Q: What surface does the binder cover on this target, a bacterial exonuclease domain-containing protein?

Target: MDKSNLVFLDTETTGLNKEDRLCQVAFKFQGKEWDALFKPEIPISVEAMAVSHITNRMVADKDAFKDSEMFQELKDIFDKDNILVAHNAGFDAEILRREGLEIRKMIDTYKIAGYLDKKGEIPKYNLQYLRYYFDFEVPDAPAHNALGDIRVLEVIFDYFYARMKEEVGAEEKIIPKMLEISALPLLIKKFSFGKYLGERVEEVAGRDKGYLQWLLGEKKKARENGEDESEDWIYTLEHHLKNQNSLF

Starting minibinder, 94 residues: SDEEDEDAEALRFLKELVKLAIKRKLIEYSDLEELFERGASEDGVDSEMLNRLLDEISDAIAKDEEEREELRRFYARNPGEVVRILSEVYKERR

In silico complex, binder last:
Amino acid sequence: MDKSNLVFLDTETTGLNKEDRLCQVAFKFQGKEWDALFKPEIPISVEAMAVSHITNRMVADKDAFKDSEMFQELKDIFDKDNILVAHNAGFDAEILRREGLEIRKMIDTYKIAGYLDKKGEIPKYNLQYLRYYFDFEVPDAPAHNALGDIRVLEVIFDYFYARMKEEVGAEEKIIPKMLEISALPLLIKKFSFGKYLGERVEEVAGRDKGYLQWLLGEKKKARENGEDESEDWIYTLEHHLKNQNSLF
Amino acid sequence: SDEEDEDAEALRFLKELVKLAIKRKLIEYSDLEELFERGASEDGVDSEMLNRLLDEISDAIAKDEEEREELRRFYARNPGEVVRILSEVYKERR
């Protein structure tokens, strides 16, 4: 496995809104690890402090990210089309772009988990859940620690890479496939609401196509309201509606 | 009391915290869906499902066991309000 162009990265932010900025970056590239705190242009929200355990006092005397050596390192790295690898990578990519970095390629291990879990047997795909679900031993990786999360992320990536190799066979096809999966919405396996709560979407598609068609309409209306989960449902419903009409 | 005032402020923050945790994929929105869709046909919510979700929220924000225990006490002091806030997050995204 050649990881020379992979950037395993995690960010902490001031919040989740469009004006929010990063306050911590940890990453691993070509065997080296970096971890640093930065003074954001806006204060860290209490909600974000509760999640990250990074306070406004902790960053009060830190450099701004855009003035930092790490910014220049990351800019040089991503300007050469290296691949961002993150869990829920769209979030990290958005934050990094907001800071002025160009993120052109990403692998999202959350989406890879969903793709590989064909039968929907894994209850949750968040990072620490997967760590313990697969019983990985990850030394020096305490939860709520940025480098710890990066080390867990890399172990999970290595596991998923091996599973992708079993599926695609050819080594040179693995990263392109992971990029392809990461560019698509998540394929939802089971209903978490409504008439068919707890049932497999694939099974319901086979016996109640009208419900899927109706739900697709509802999800497209919800997408107009800016709901992120609507994209996954739209993708899932279109996927199964197309397959039900296919002879193959 | 000072504790009641702190709890009211903490309840206000819980809503935004849960929204943040969902956006960061620290917890799953589908867990709220299951809690309230199943409970919508019954009196109240399933307490086992609620406690599992509250444990996941605690795992997302508590750095040690002391903070986990403080969160458990907070949930125990405010059971109806916690459910109401989770319901608001669920309804806003439904």
């Amino acid at each position: 496995m050649d990881k020379s162009n992979l950037v395993f990265l995690d960010t902490e932010t001031t919040g989740l809104n469009k004006e929010d900025r990063l306050c911590q970056v940890a990453f691993k590239f070509q065997g080296k690890e970096w971890d640093a705190l930065f003074k954001p242009e806006i204060p860290i929200s209490v909600e974000a402090m509760a999640v990250s355990h990074i306070t406004n006092r902790m960053v009060a005397d830190k450099d701004a990210f855009k003035d930092s050596e790490m910014f220049q390192e990351l800019k040089d790295i991503f300007d050469k089309d290296n691949i961002l690898v993150a869990h829920n990578a769209g979030f990290d990519a958005e934050i990094l772009r907001r800071e002025g970095l160009e993120i052109r390629k990403m692998i999202d291990t959350y989406k890879i988990a969903g793709y590989l879990d064909k039968k929907g047997e894994i209850p949750k795909y968040n990072l620490q859940y997967l760590r313990y679900y697969f019983d990985f031993e990850v030394p020096d990786a305490p939860a709520h620690n940025a480098l710890g999360d990066i080390r867990v992320l890399e172990v999970i990536f290595d596991y998923f890479y091996a599973r992708m190799k079993e599926e695609v066979g050819a080594e040179e096809k693995i990263i392109p496939k992971m990029l392809e999966i990461s560019a698509l919405p998540l394929l939802i396996k089971k209903f978490s609401f409504g008439k068919y709560l707890g049932e497999r979407v694939e099974e319901v598609a086979g016996r109640d196509k009208g419900y899927l068609q109706w739900l697709l309409g509802e999800k497209k209306k919800a997408r107009e309201n800016g709901e992120d989960e609507s994209e996954d449902w739209i993708y899932t419903l279109e996927h199964h509606l197309k397959n039900q009409n296919s002879l193959f | 009391s000072d504790e009641e005032d702190e709890d009211a402020e903490a309840l206000r923050f819980l809503k935004e915290l849960v929204k943040l945790a969902i956006k960061r994929k620290l917890i799953e929105y589908s867990d709220l869906e299951e809690l309230f869709e199943r409970g919508a046909s019954e009196d109240g919510v399933d307490s086992e499902m609620l406690n599992r979700l509250l444990d996941e929220i605690s795992d997302a924000i508590a750095k040690d066991e002391e903070e986990r225990e403080e969160l458990r006490r907070f949930y125990a002091r405010n059971p109806g309000e916690v459910v109401r806030i989770l319901s608001e997050v669920y309804k806003e995204r439904r």

A: It covers a greasy patch around target Leu16 and Val51, loops bearing Asn88, Lys124 and His144, and the stretch from Ser192 to Leu197. All structures and outcomes here are computed predictions, not measurements.

Q: The first trial mutates binder Glu16 to Tyr, Leu17 to Thr, Glu56 to Trp and Lys63 to Tyr. The first two touch target Glu47, Glu56 pairs with target Lys124, and Lys63 meets target His53. True or false: this beats the start.

A: False; predicted binding is far worse, with no reliable placement. Losing the salt bridge may contribute, but no mutation is isolated.

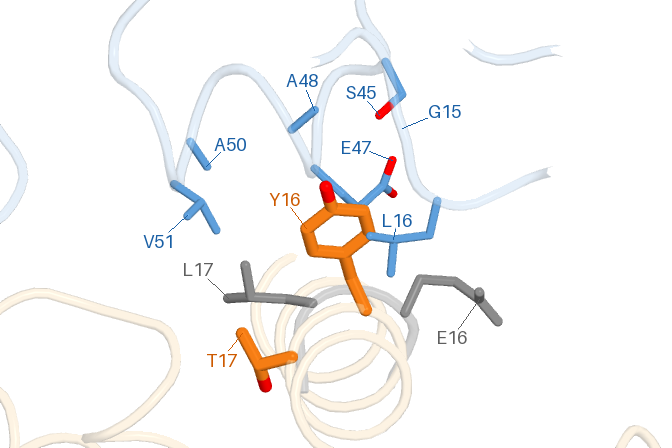
Glu16 to Tyr and Leu17 to Thr near target Glu47, with old side chains gray, new ones orange and target residues blue. Dashes in these pictures mark polar contacts in a single prediction; only those that persist from model to model count as bonds in the text.

Q: Binder Lys25 rests against target Asn88 and Tyr110. Should Lys25 to Arg weaken binding?

A: No, comparable binding is expected, so the start remains the running best. Arginine adds a hydrogen bond to target Tyr110, apparently worth little here.

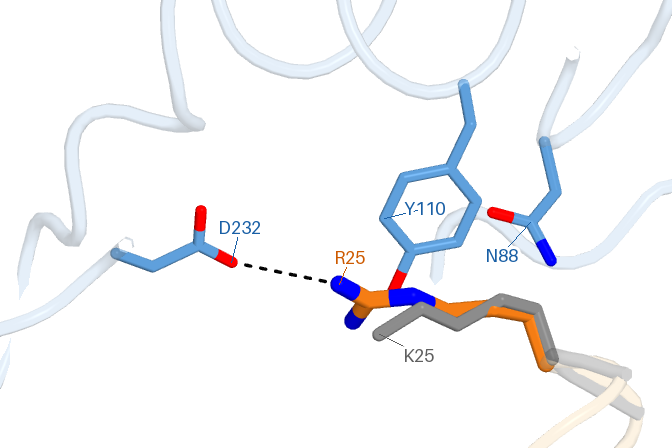
Lys25 to Arg beside target Asn88, Tyr110 and Asp232.

Q: Is binding better or worse after Tyr29 to Trp and Ala60 to Gln? Binder Tyr29 has no stable contact, and Ala60 grazes target Val51 and His144.

A: Neither; it is predicted to be similar. The tryptophan reaches target Glu229, but binder Ala62 loses its backbone hydrogen bond to target His144, perhaps cancelling the gain.

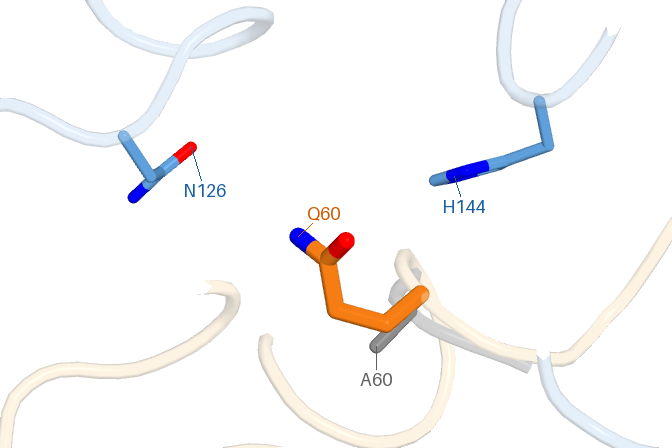
Ala60 to Gln near target Asn126 and His144.

Q: Next come Lys25 to Phe, Glu33 to Met, Glu37 to His and Ile61 to His. The originals touch target Asn88 and Tyr110, Ser192 and Phe193, Phe193 and Gly194, and Ala50 and His53, respectively. Which way does binding move?

A: Sharply downward in the prediction, with no trustworthy pose. Both glutamates had hydrogen bonds to one target loop, so replacing them plausibly loosens an anchor.

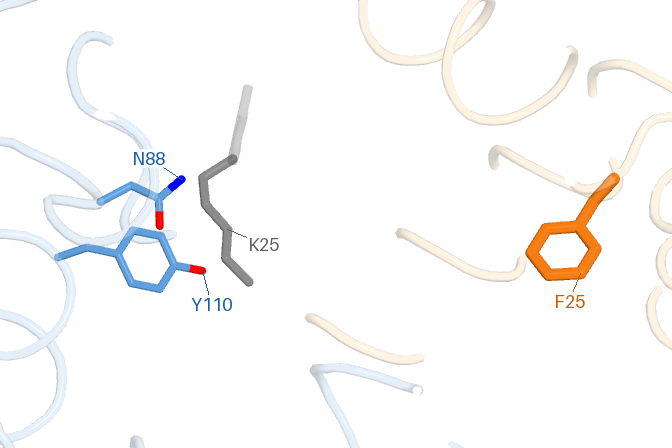
Lys25 to Phe, overlaid on the earlier pose, near target Asn88 and Tyr110.

Q: Does Lys63 to Arg, where the binder leans on target His53, improve on the running best?

A: No, modelled binding is on a par. Arginine keeps the charge and the contact, so either long side chain seems to serve.

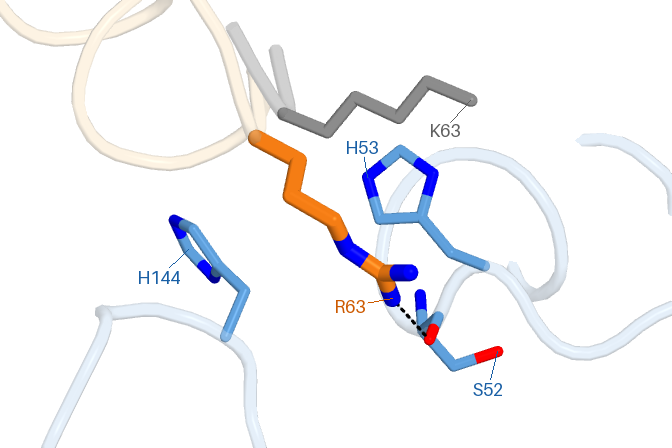
Lys63 to Arg near target Ser52, His53 and His144.

Q: Binder Glu34 lies against target Ser192, their backbones hydrogen-bonded. True or false: Glu34 to Asp outperforms the running best.

A: False; it is predicted to do far worse, and its placement becomes uncertain. The charge is unchanged, so length or aspartate's poorer fit in helices may matter; the contacts alone don't explain it.

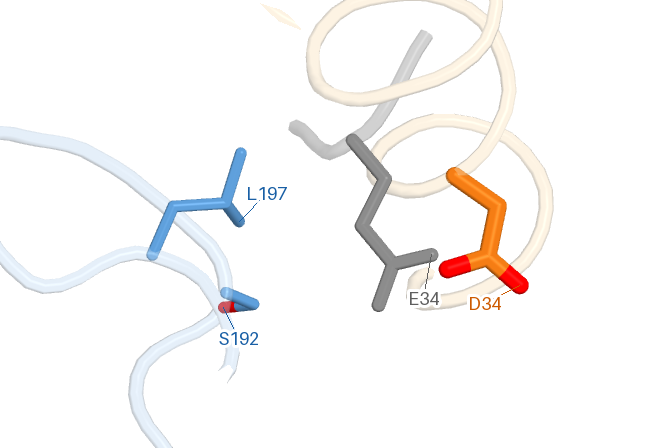
Glu34 to Asp beside target Ser192 and Leu197.

Q: Phe13, in the binder's first helix, touches target Glu47. Would one anticipate weaker binding from Phe13 to His?

A: No, better binding is predicted, and this becomes the running best. Histidine keeps that contact, hydrogen-bonds to target Glu47 and reaches Val46. A polar ring probably suits the carboxylate better than a purely greasy one.

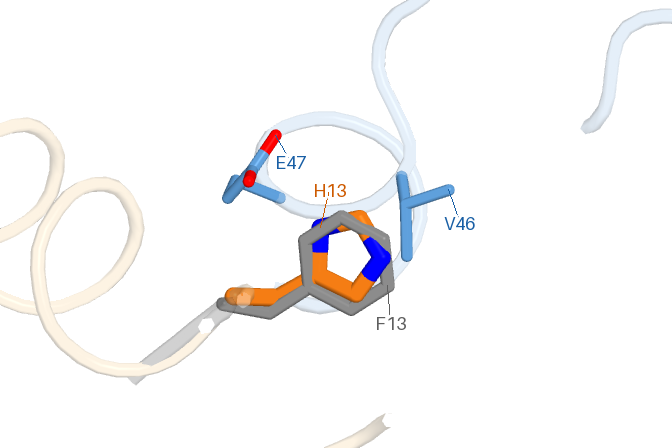
Phe13 to His beside target Val46 and Glu47.

Q: Is binding better or worse with Lys25 to Arg plus Ala60 to Val? The lysine contacts target Asn88 and Tyr110; the alanine skims target Val51 and His144.

A: Better, by prediction, and both carry forward. Arginine hydrogen-bonds to target Tyr110 and forms a salt bridge with Asp232. Valine settles against target Val51, which binder Ile61 stops touching. Arginine alone tied earlier, hinting that valine's hydrophobic contact or the combination matters, though the background differs.

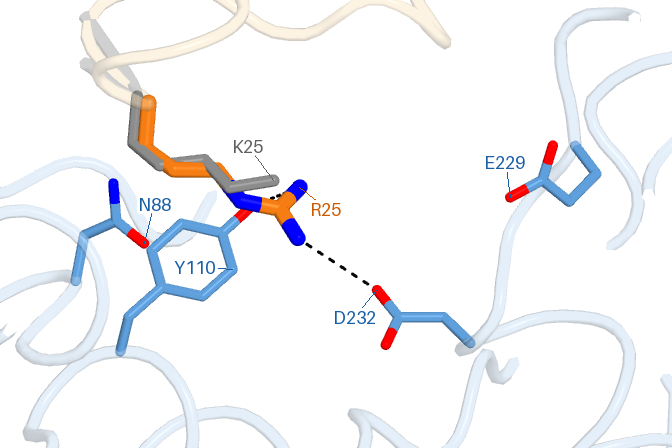
Lys25 to Arg among target Asn88, Tyr110, Glu229 and Asp232.

Q: Where do Glu9 to Val, Tyr29 to Phe, Leu53 to Phe and Tyr75 to Phe push binding? None of these binder positions consistently touches the target.

A: Nowhere much, as computed, so they are dropped. The replacements make no lasting contact either. Binder Glu28 gains a hydrogen bond to target Tyr125's backbone and binder Ile61 regains target Val51, without evident benefit.

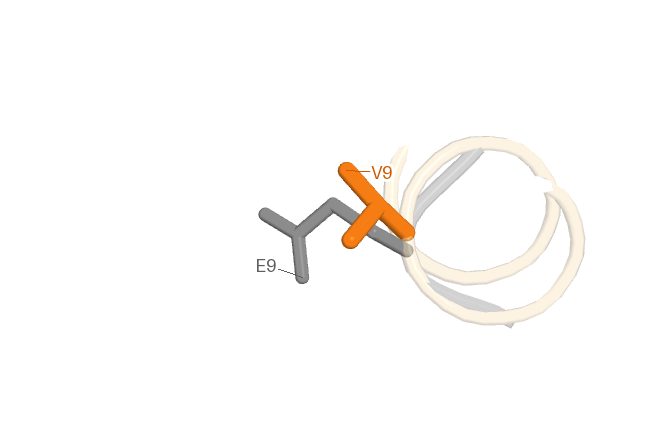
Glu9 to Val, with no target residue close enough to draw.

Q: Take Leu26 to Val, Glu33 to Thr, Glu37 to Gln and Glu56 to Pro. The leucine brushes target Val51 and Asn126; the glutamates engage target Ser192, Gly194 and Lys124, respectively. Does binding improve?

A: No, predicted binding declines steeply, leaving no dependable pose. Three interface acids disappear and proline may disrupt the binder's third helix; either could be responsible.

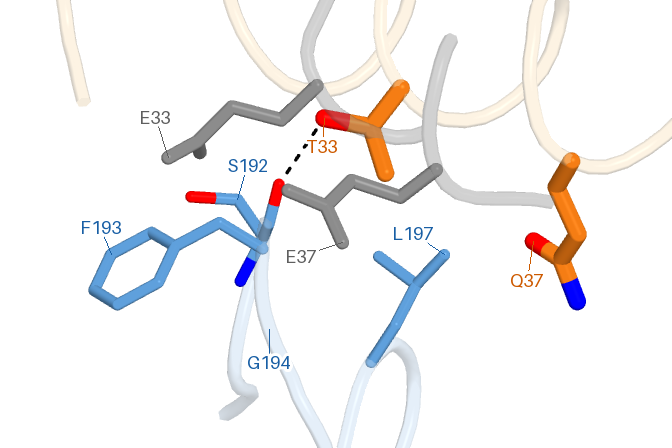
Glu33 to Thr and Glu37 to Gln near target Ser192, Phe193 and Gly194.

Q: Binder Lys19 just reaches target Leu16, and binder Leu26 grazes target Val51 and Asn126. True or false: Lys19 to Arg with Leu26 to Lys beats the running best.

A: False; it is predicted to fall far short. Both contacts stay faint, while binder Ile61 loses its backbone hydrogen bond to target His53. A charge near greasy target Val51 may be costly, though the mutations aren't separated.

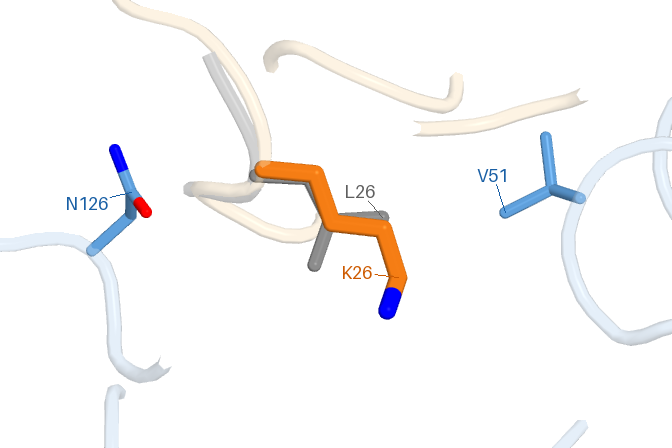
Leu26 to Lys near target Val51 and Asn126.

Q: Binder Glu28 hydrogen-bonds to target Tyr110 and touches Lys124. Should Glu28 to Leu bind less well?

A: Yes, far weaker binding is expected. Leucine keeps only target Lys124, while binder Arg25 and Glu37 lose hydrogen bonds to target Tyr110 and Gly194. The carboxylate, which can accept a bond from tyrosine's hydroxyl, probably helps seat the wider interface.

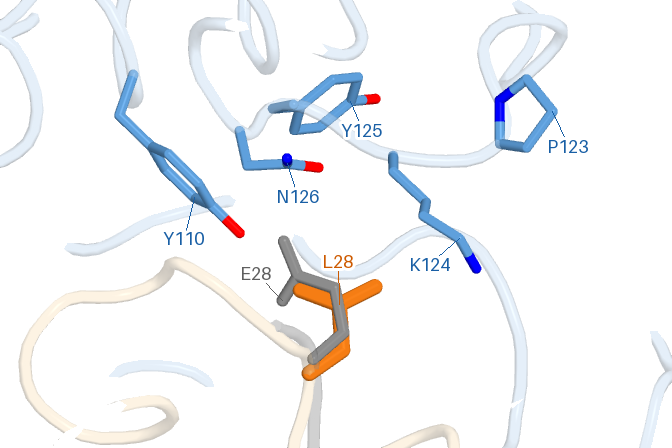
Glu28 to Leu near target Tyr110 and Lys124.

Q: Binder Leu17 touches target Glu47, and binder Arg93 now pairs with target Asp228. Better or worse after Leu17 to Phe and Arg93 to Tyr?

A: Worse, the prediction says. Phenylalanine spreads across target Val46, Glu47 and Ala50, and tyrosine trades the salt bridge for contact with target Glu229. Binder Ile61 again loses its bond to target His53, possibly displaced by the bulkier phenylalanine.

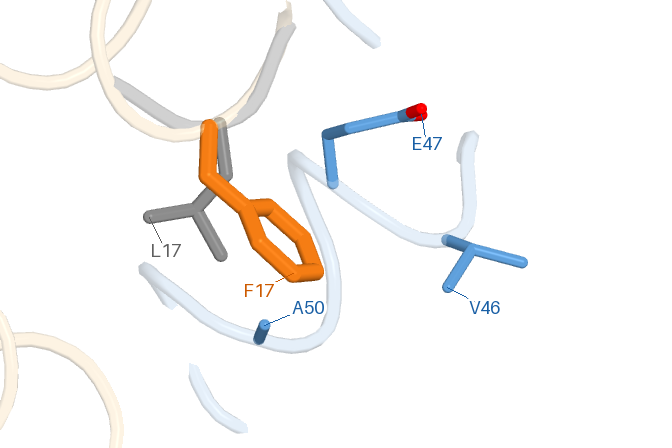
Leu17 to Phe beside target Val46, Glu47 and Ala50.

Q: Consider Leu17 to Ala, Glu28 to Ile, Glu56 to Arg and Ala62 to Leu, whose main target partners are Glu47, Tyr110, Lys124 and His144, respectively. Which way does binding go?

A: Far downward, as modelled, with no convincing placement. Isoleucine cannot replace glutamate's hydrogen bond, and arginine may repel target Lys124, but the blame can't be apportioned.

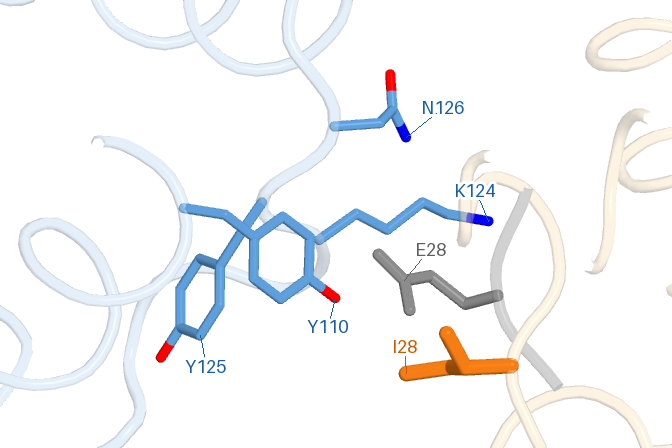
Glu28 to Ile, overlaid on the earlier pose, near target Tyr110 and Lys124.

Q: Now His13 to Arg, Lys19 to Arg, Leu20 to Tyr and Arg25 to Gly. On the target, the histidine bonds to Glu47, the lysine brushes Leu16, the leucine nestles among Leu16, Glu47, Ala48 and Val51, and the arginine holds Tyr110 and Asp232. Is binding improved?

A: No, computed binding drops greatly. Tyrosine gains a hydrogen bond to target Thr13, but binder Arg13 keeps only target Val46, and glycine gives up target Tyr110 and Asp232. Those polar losses probably outweigh the gain.

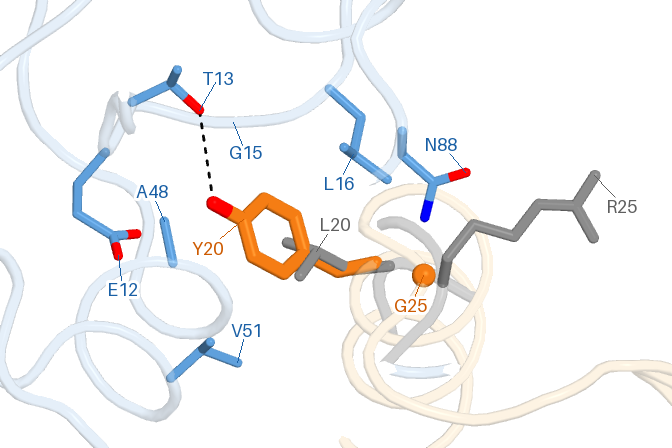
Leu20 to Tyr and Arg25 to Gly near target Thr13, Leu16, Val51 and Asn88.

Q: Take Glu16 to Asn, Leu53 to Phe, Glu70 to Asp and Arg93 to Tyr. Binder Glu16 touches target Glu47, binder Arg93 pairs with target Asp228, and the others lack steady contacts. True or false: this outperforms the running best.

A: True, by prediction, and all four are kept. Asparagine still touches target Glu47, and tyrosine meets target Glu229. Binder Ile61 regains target Val51, while binder Glu28 loses its packing against target Tyr110 but keeps the hydrogen bond. Removing an acid beside target Glu47 may ease repulsion, though no trial isolates this.

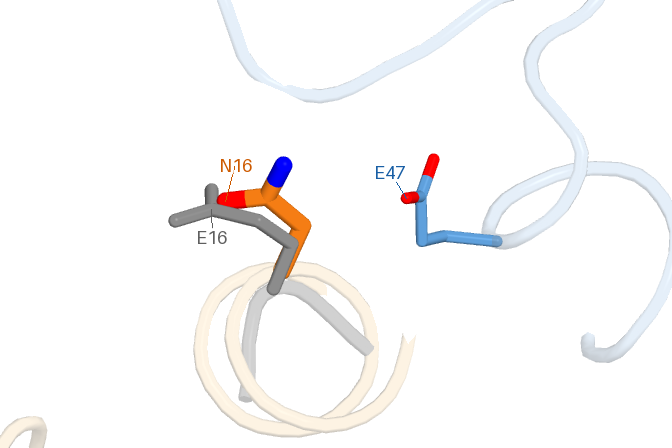
Glu16 to Asn beside target Glu47.

Q: Which design is best overall?

A: That one, predicted to bind far better than the start. It carries His13, Asn16, Arg25, Phe53, Val60, Asp70 and Tyr93.

Final sequence: SDEEDEDAEALRHLKNLVKLAIKRRLIEYSDLEELFERGASEDGVDSEMLNRFLDEISDVIAKDEEEREDLRRFYARNPGEVVRILSEVYKEYR

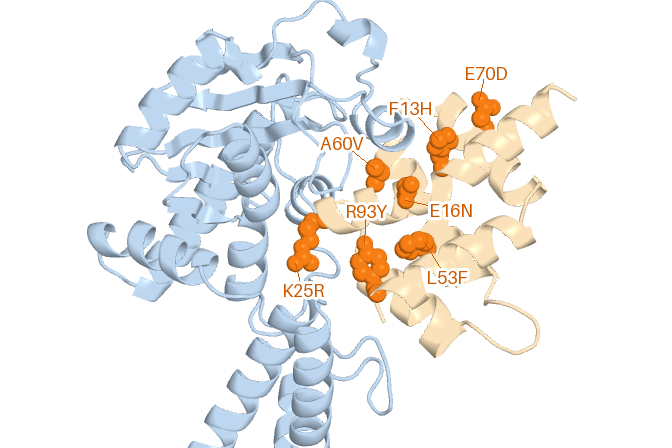
The final complex, target pale blue and binder pale orange, with side chains that differ from the start as orange spheres.

Q: What does this target want from a binder?

A: Facing target Glu47, the predictions favor histidine at binder position 13 and perhaps a neutral amide at 16. Around target Val51 and its helix, they favor aliphatic side chains: binder Leu17, Leu20, Val60 and Ile61. Charged anchors surround these, with binder Arg24 and Arg25 meeting target Glu12 and Asp232, binder Glu28 meeting target Tyr110, and binder Asp31 and Glu56 meeting target Lys124. Binder Glu33, Glu34 and Glu37 line the target's Ser192 loop.

The clearest things to avoid are shortening binder Glu34 and making Glu28 hydrophobic. Aromatic bulk at binder positions 17 or 20, lysine at 26 and loss of the acids at 33, 37 or 56 also look unfavorable, though that evidence comes only from combined mutations.